# Substitutions in a minibinder against a BadM/Rrf2 family transcriptional regulator

A tryptophan near the C-terminus of this BadM/Rrf2 family transcriptional regulator offers a broad aromatic surface amid many polar side chains. A helical minibinder of 92 residues is modelled around it. None of the binders described here has been made or assayed, and all structures and outcomes are computed.

Target sequence: MQLTRFAELGLRVLMYLTESGREQPVTIQEIARQFDVPHNHLVKVVHKLGKLGWVHTLRGRHGGLRLALPAGHMPIGDIVRGMEGDAPLVNCEQPHCTLAGRCLLEGVLNQAVEQFYQSLNHSTLADVCQRGTAQAIAWMHQDYLSQRQDTPPDTTPQP

Starting binder: GVLIELMRLFLLSRAAPTEEEARKYRRQRNELIFTADYDEADSKRAFAYFRKIMNPDSFTNEQRLAAFLKFQAEHGGENATIEDFYKFFLSQ

The two are predicted to dock like this:
């Protein structure tokens, strides 16, 4: 079993947003640079995270991304389920699956899927961003912010 | 150590001559960040010195990388730390 790239990137975006010392807004452009992903792909990921209620997007020239909830209130299983979607593993509307009005294989598979997400829900976003991982994320933020100080602003034309 | 290697990858990315090369080092940095095991106290201490190394506006990224490479050649041992590099960096 493997997470989609879409769901995996969603998790990494949320992990990046857990940094507590950040006063400057975090933009999609910053995240795309940090994770080396296409901007348009990241826009789709961020839009889904917002629709699911995991991030707020602040509009305007000073806008950016923030977590919509404290990281300790964001269960991993709920995040992954939302990003992967809710399509059933099997379609028991097929004729051979309706012999008893209900497919027993579908029930077994659906229960396994629920146990998978329940198991993931034993961990929150905060739990996966602890200790050294939290500090490594802080390194990414500090590197980006200090690198922007080294880059001339758009208000100065190149010679 | 892991933390010295992280410092190396951050400096290589910032001093890279092309964006393609910088992206290569950021990918390696990200792989290390999400796969390595870190001691929390060591990570906090290293981050404090990382901030000091990257904060002075009087140095270029090329100068920081050159100092780091010299440090590794002269002082790179089993126990070399980012604090040791910071002290070396100030002496340059």
């Amino acid at each position: 079993m493997q997470l989609t790239r879409f769901a995996e990137l969603g998790l990494r975006v949320l992990m990046y947003l857990t940094e507590s010392g950040r006063e400057q807004p975090v933009t999609i452009q910053e995240i795309a640079r940090q994770f080396d992903v296409p901007h348009n792909h990241l826009v789709k990921v961020v839009h889904k995270l917002g629709k699911l209620g995991w991030v707020h997007t602040l509009r305007g020239r000073h806008g950016g991304l923030r977590l919509a909830l404290p990281a300790g209130h964001m269960p991993i299983g709920d995040i992954v389920r939302g990003m992967e979607g809710d399509a059933p593993l099997v379609n028991c509307e097929q004729p051979h699956c309706t012999l008893a009005g209900r497919c027993l294989l579908e029930g077994v598979l659906n229960q396994a899927v629920e146990q998978f997400y329940q198991s993931l829900n034993h961990s929150t976003l905060a739990d996966v961003c602890q200790r050294g991982t939290a500090q490594a994320i802080a390194w990414m933020h500090q590197d980006y912010l200090s690198q922007r100080q080294d880059t001339p602003p758009d208000t100065t034309p190149q010679p | 150590g892991v933390l010295i290697e992280l410092m190396r990858l951050f400096l290589l990315s910032r001093a890279a001559p092309t964006e393609e090369e910088a992206r290569k080092y950021r990918r390696q940095r990200n792989e290390l960040i999400f796969t390595a095991d870190y001691d929390e106290a060591d990570s906090k201490r290293a981050f404090a010195y990382f901030r000091k190394i990257m904060n002075p506006d009087s140095f270029t990224n090329e100068q920081r990388l050159a100092a780091f490479l010299k440090f590794q050649a002269e002082h790179g041992g089993e126990n070399a730390t980012i604090e040791d590099f910071y002290k070396f960096f100030l002496s340059q």

The target's Trp139 shares a helix with Gln135, Ala136, Met140, Gln142 and Asp143. Binder residues Leu6, Phe10, Ala46, Phe47, Phe50 and Ile82 surround the tryptophan, while arginines on binder helix 2 reach a second target patch comprising Arg33, Gln34 and Asp36. Each variant is built from and compared with the reference, the best design so far, which is initially the starting binder.

## Arg29 to Asp

Replacing Arg29 with Asp in binder helix 2 is predicted to weaken binding greatly. The arginine hydrogen-bonds to the target's Gln34 and forms a salt bridge with Asp143, whereas the variant cannot be placed reliably. Repulsion between the new carboxylate and Asp143 is a plausible cause.

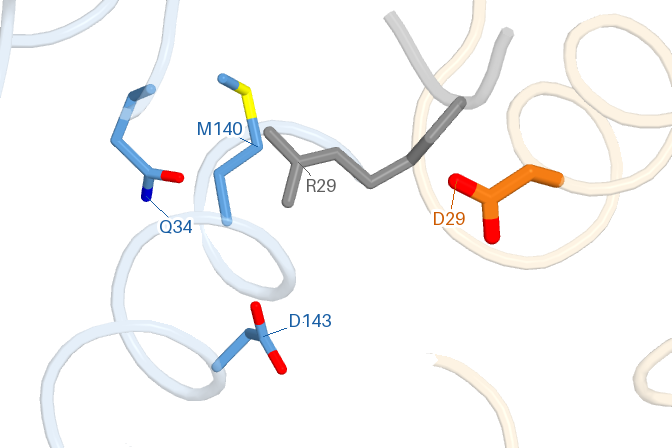
Arg29 to Asp, laid onto the reference pose, with the old side chain gray, the new one orange, and target residues Gln34, Met140 and Asp143 blue. Here and below, any dashes link polar atoms that lie close in one sampled model; the text counts only contacts that most of the models share.

## Phe10 to Ile, Arg14 to Gln, Phe47 to Met and Phe50 to Tyr

Predicted binding is improved by these substitutions in helices 1 and 3, and the variant becomes the reference. In a shifted pose, Ile10 retains contact with the target's Asp143 but leaves Trp139 and Met140. Gln14 hydrogen-bonds to Asp143, giving up the arginine's salt bridges to it and Asp150. Met47 covers the same target residues as the phenylalanine, while Tyr50 stays against Trp139 and Gln142 and adds a hydrogen bond to Ser146. Its hydroxyl may suit this polar edge, but no substitution can be credited separately.

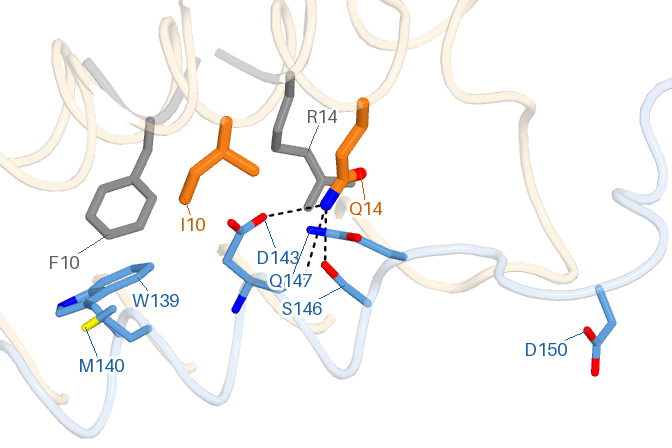
Arg14 to Gln and Phe10 to Ile, with target residues including Trp139, Asp143 and Gln147.

## Arg23 to Lys, Asp39 to Glu, Met47 to Gln and Glu62 to Arg

This combination leaves predicted binding essentially unchanged and is not retained. Lys23 touches the target's Asp36 without the former salt bridge, and Gln47 exchanges nonpolar packing for hydrogen bonds to Trp139 and Gln142. Binder positions 39 and 62 make no lasting contact before or after. The pose shifts, and gains and losses may cancel.

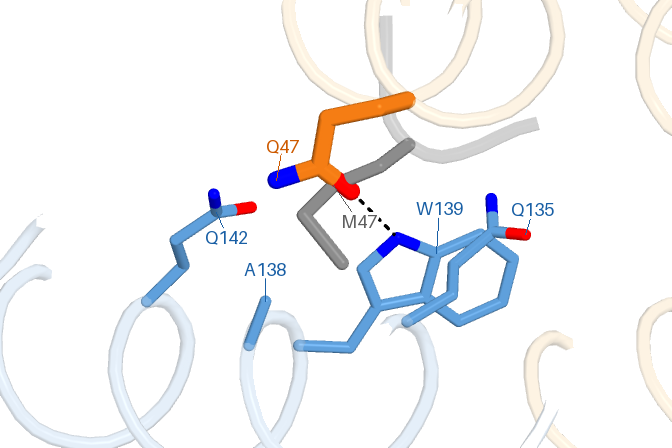
Met47 to Gln, with the old binder laid onto the new pose, beside target residues Ala138, Trp139 and Gln142.

## Arg27 to Asn, Arg29 to Asn, Tyr38 to His and Arg64 to Gln

The variant is a far poorer predicted binder and is set aside. In the reference, Arg27 and Arg29 pair with the target's Asp36 and Asp143, respectively, Tyr38 rests on Gln135, and Arg64 has no regular partner. No dependable pose remains, perhaps because short, neutral asparagines remove charge pairing at both patches at once.

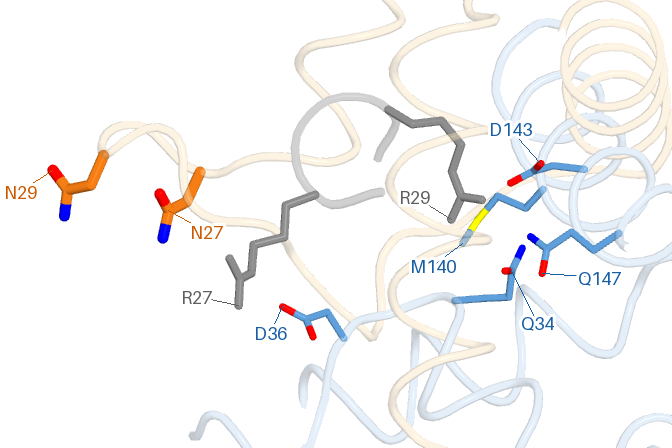
Arg29 to Asn and Arg27 to Asn, laid onto the reference pose, near target residues Gln34, Asp36 and Asp143.

## Ile10 to Arg

Arginine at position 10 of helix 1 sharply reduces predicted binding, so isoleucine stays. Ile10 lies against the target's Asp143, which might seem to invite a positive charge, yet the model cannot settle on a complex. A long, charged side chain probably fits poorly in a space that accepts the hydrophobic Phe and Ile.

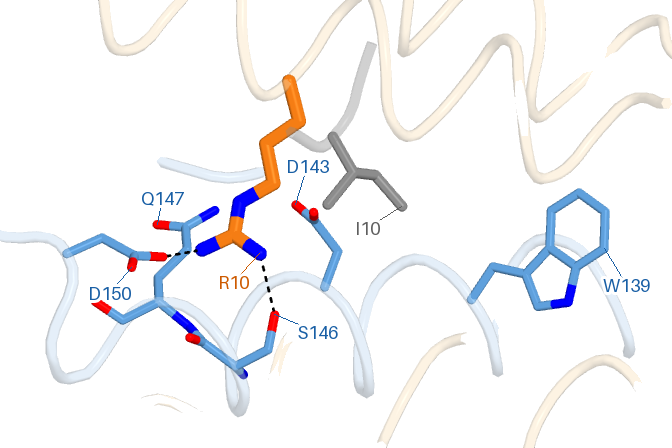
Ile10 to Arg, with target residues including Trp139, Asp143 and Ser146.

## Arg29 to Thr, Ser43 to Gln, Pro56 to Lys and Ile82 to Val

By the model, this variant is much less likely to bind, and it is discarded. The binder's Ser43 hydrogen-bonds to the target's Gln135 and Trp139, and Arg29 links Gln34 with Asp143; Ile82 only grazes Trp139, and Pro56 makes no sustained contact. A larger residue at 43 could crowd the tryptophan, but without a credible pose the cause remains unresolved.

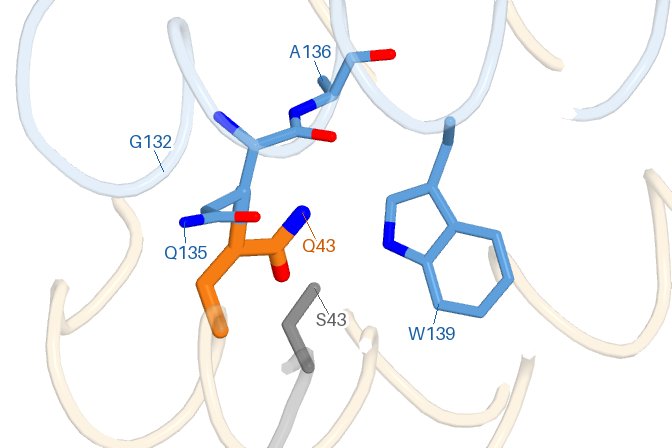
Ser43 to Gln, with target residues Gly132, Gln135, Ala136 and Trp139.

## Glu62 to Arg

On its own, Glu62 to Arg in helix 4 is predicted to strengthen binding, and it is carried forward. The glutamate has no stable partner, while the arginine lightly brushes the target's loop residue Asp150. The binder's Asn61 also meets Asp150, and its Glu19 gains a salt bridge to the target's Arg33. With so little direct contact, the benefit may come from better charge complementarity with the target's acidic tail.

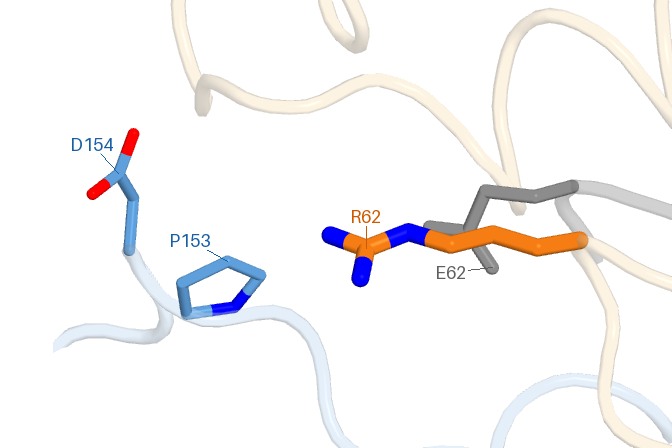
Glu62 to Arg, with target residues Pro153 and Asp154.

## Arg29 to Val

Predicted binding is about the same with valine at position 29, and the reference keeps arginine. Val29 loses the bonds to the target's Gln34 and scarcely reaches Asp143, from which binder residues 10 and 14 also disengage. Meanwhile, the binder's Ile33 gains contact with Trp139 and Met140, and Tyr38 with Trp139. This packing may compensate, and the salt bridge is evidently dispensable here.

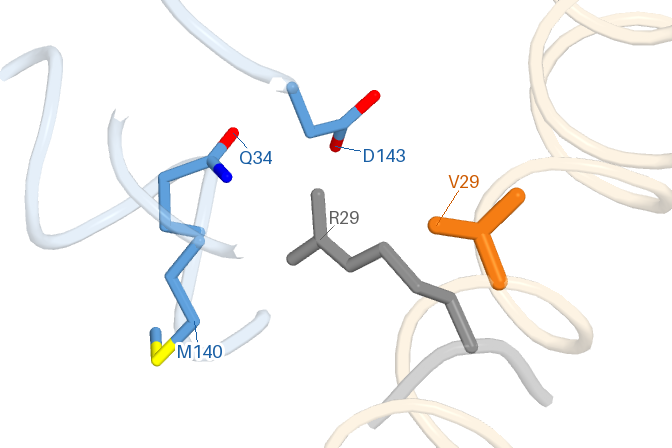
Arg29 to Val, with target residues Gln34, Met140 and Asp143.

## Arg27 to Lys, Arg29 to Glu, Ala46 to Gly and Thr60 to Met

Together these substitutions greatly reduce predicted binding, and none is kept. The original residues contact the target's Asp36, Asp143, Trp139 and, marginally, Asp150, respectively; the variant has no trustworthy pose. Glu29 would put an acid near Asp143, as Asp29 does, although glycine could also loosen helix 3 and remove packing against the tryptophan.

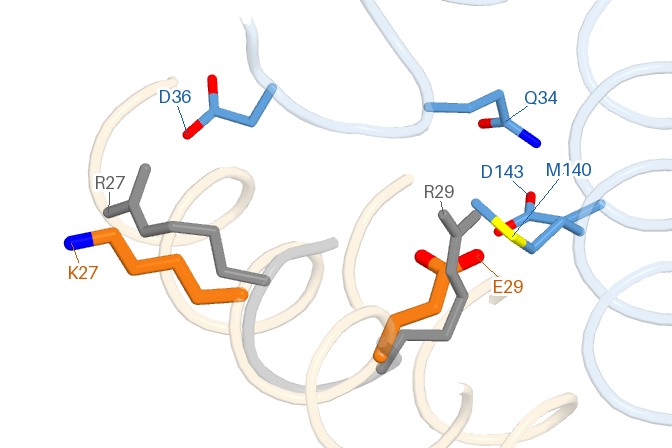
Arg29 to Glu and Arg27 to Lys, laid onto the reference pose, near target residues Gln34, Asp36 and Asp143.

## Ile33 to Leu

Changing Ile33 to Leu in helix 2 gives a far better predicted binder, which becomes the reference. Isoleucine contacts the target's Ala136, whereas leucine reaches Trp139 as well. Elsewhere, the binder's Asn61 gains a hydrogen bond to the backbone of the target's Arg148. Leucine branches farther from the main chain and generally favors helices more, so it may fill the space beside the indole ring with less strain.

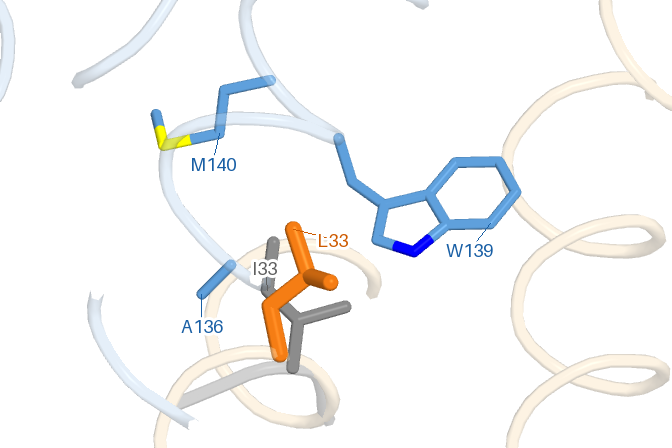
Ile33 to Leu, with target residues Ala136, Trp139 and Met140.

## Glu19 to Asp, Arg26 to Lys, Tyr50 to Met and Ile82 to Val

These substitutions make little difference to predicted binding, and the reference stands. The shorter Asp19 loses the salt bridge to the target's Arg33, Lys26 moves from Arg33 to Gln34, and Val82 gives up a faint contact with Trp139. Met50 lacks the hydrogen bond to Ser146 but still covers Trp139 and Gln142, which may be sufficient.

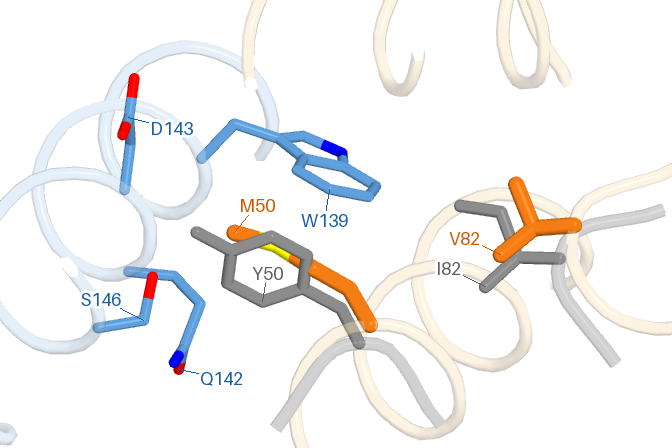
Tyr50 to Met and Ile82 to Val, with target residues Trp139, Gln142, Asp143 and Ser146.

## Gln63 to Glu

With Gln63 changed to Glu in helix 4, predicted binding is effectively unaltered, and the substitution is not adopted. Neither side chain engages the target consistently. The binder's Asp57 and Asn61 lose interactions with the target's Arg148, apparently at little cost.

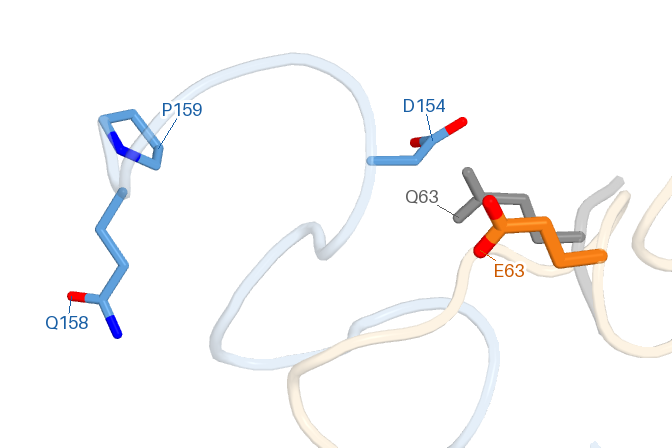
Gln63 to Glu, with target residues Asp154, Gln158 and Pro159.

## Gln14 to Thr, Arg26 to Asp, Arg29 to Tyr and Asp39 to Thr

This set is predicted to weaken binding severely and is dropped. In the reference, Gln14 hydrogen-bonds to the target's Asp143 and Ser146, Arg26 to the Arg33 backbone, and Arg29 to Gln34, while Asp39 has no steady partner. The variant's placement is uncertain. Disruption of this polar network or the bulk of Tyr29 could be responsible.

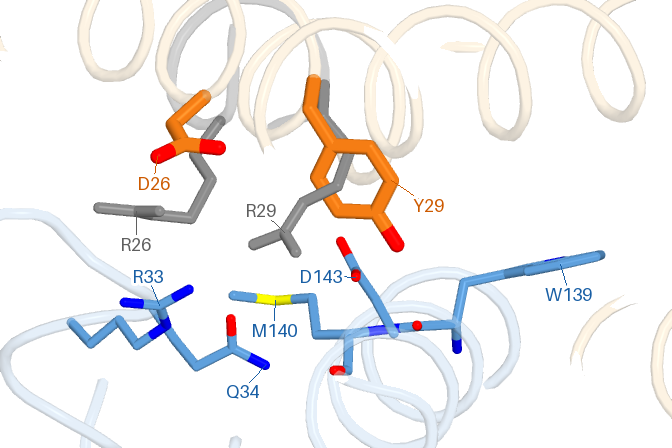
Arg29 to Tyr and Arg26 to Asp, laid onto the reference pose, near target residues Arg33, Gln34 and Asp143.

## Met47 to Ile, Asn61 to Asp, Arg62 to Lys and Gln63 to Glu

Predicted binding falls steeply, leaving the reference in place. There, Met47 lies across the target's Ala138, Trp139 and Gln142, Asn61 bonds to the Arg148 backbone, and Arg62 now forms a salt bridge with Asp150. No convincing complex emerges for the variant. Added negative charge at the start of binder helix 4 may repel the acidic tail.

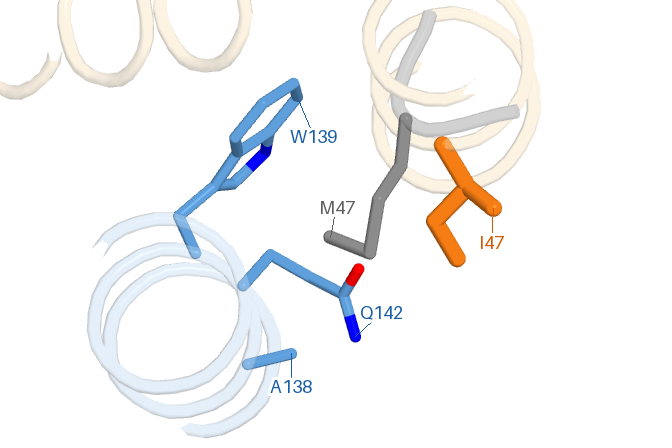
Met47 to Ile, laid onto the reference pose, with target residues Ala138, Trp139 and Gln142.

## Tyr50 to Leu

Leucine at position 50 of helix 3 yields a comparable predicted binder, and tyrosine is retained. Leu50 keeps contact with the target's Trp139 but loses Gln142 and Ser146. As with methionine, hydrophobic cover of the tryptophan seems to matter more than the hydrogen bond.

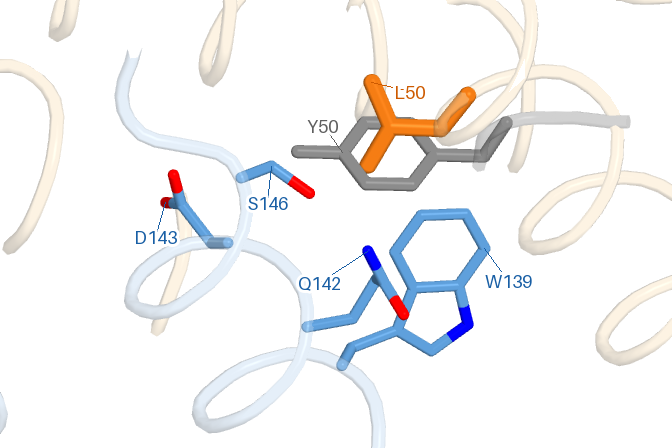
Tyr50 to Leu, with target residues Trp139, Gln142, Asp143 and Ser146.

## Glu5 to Arg

Reversing the charge at position 5 of helix 1 has no appreciable effect on predicted binding and is not carried forward. Neither residue makes persistent contact with the target, which probably explains the tolerance.

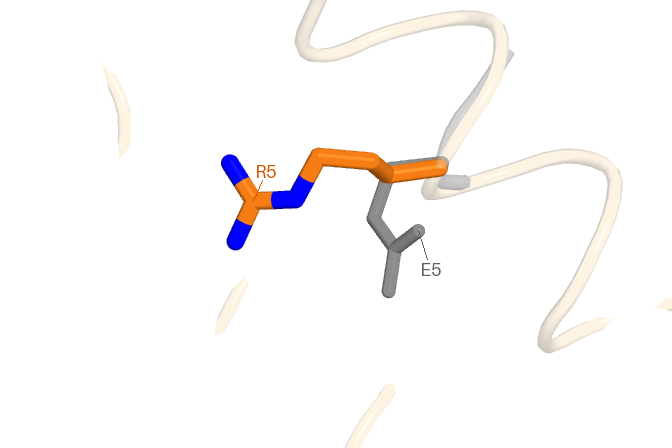
Glu5 to Arg, with no target residue near enough to be drawn.

## Gln14 to Lys

The Lys14 variant is about as likely to bind as the reference, by the model, and does not replace it. Lysine forms a salt bridge with the target's Asp143 and maintains hydrogen bonding to Ser146. However, binder residues 61 and 62 lose hydrogen bonds to Arg148 and Asp150, possibly offsetting the new charge pair.

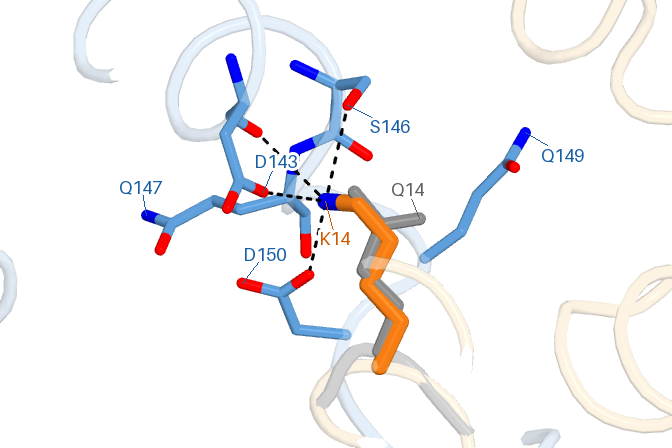
Gln14 to Lys, with target residues including Asp143, Ser146 and Asp150.

## Met47 to Ile

Made alone, Met47 to Ile in helix 3 leaves predicted binding roughly unchanged, so methionine remains. Isoleucine loses the target's Ala138 but retains Trp139 and Gln142, and the binder's Ile82 settles against Trp139. The earlier loss with Ile47 therefore probably depends on the accompanying helix 4 substitutions.

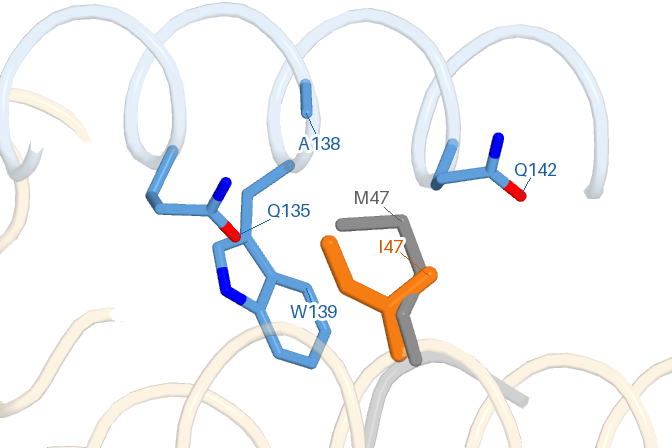
Met47 to Ile, with target residues Gln135, Ala138, Trp139 and Gln142.

## The final design and what the predictions favor

The best design overall is the reference established by Ile33 to Leu, a far better predicted binder than the start, with a confidently modelled interface. It also carries Phe10 to Ile, Arg14 to Gln, Phe47 to Met, Phe50 to Tyr and Glu62 to Arg.

Final binder: GVLIELMRLILLSQAAPTEEEARKYRRQRNELLFTADYDEADSKRAMAYYRKIMNPDSFTNRQRLAAFLKFQAEHGGENATIEDFYKFFLSQ

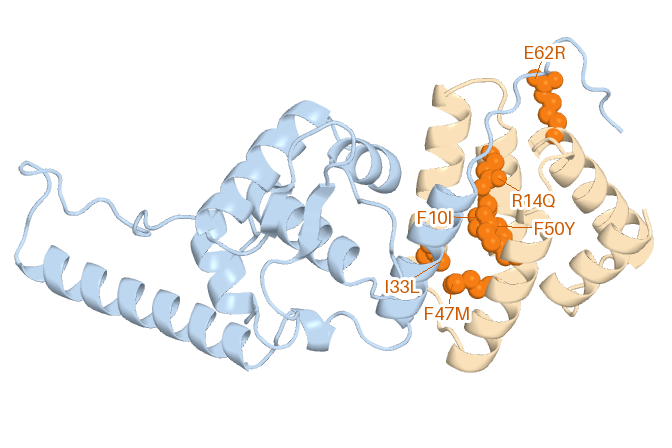
The final complex, with the target pale blue, the binder pale orange, and side chains that differ from the start as orange spheres.

The predictions favor a largely hydrophobic enclosure for the target's Trp139, formed by binder positions 6, 10, 33, 46, 47 and 50, with Ser43 supplying a hydrogen bond. Shape matters at 33, where leucine is strongly preferred to isoleucine, while 47 accepts Met or Ile and 50 accepts Tyr, Met or Leu.

Around this core, the favored design meets the target's aspartates with hydrogen-bond donors and positive charges: Gln or Lys at 14 and Arg29 for Asp143, Arg23 and Arg27 for Asp36, and Arg62 for Asp150. Valine can stand in at 29, whereas Asn, Thr, Glu and Tyr appear there only in much poorer combinations. The predictions argue most directly against aspartate at 29 and arginine at 10, and more tentatively against accumulating negative charge where helix 4 faces the target's acidic tail.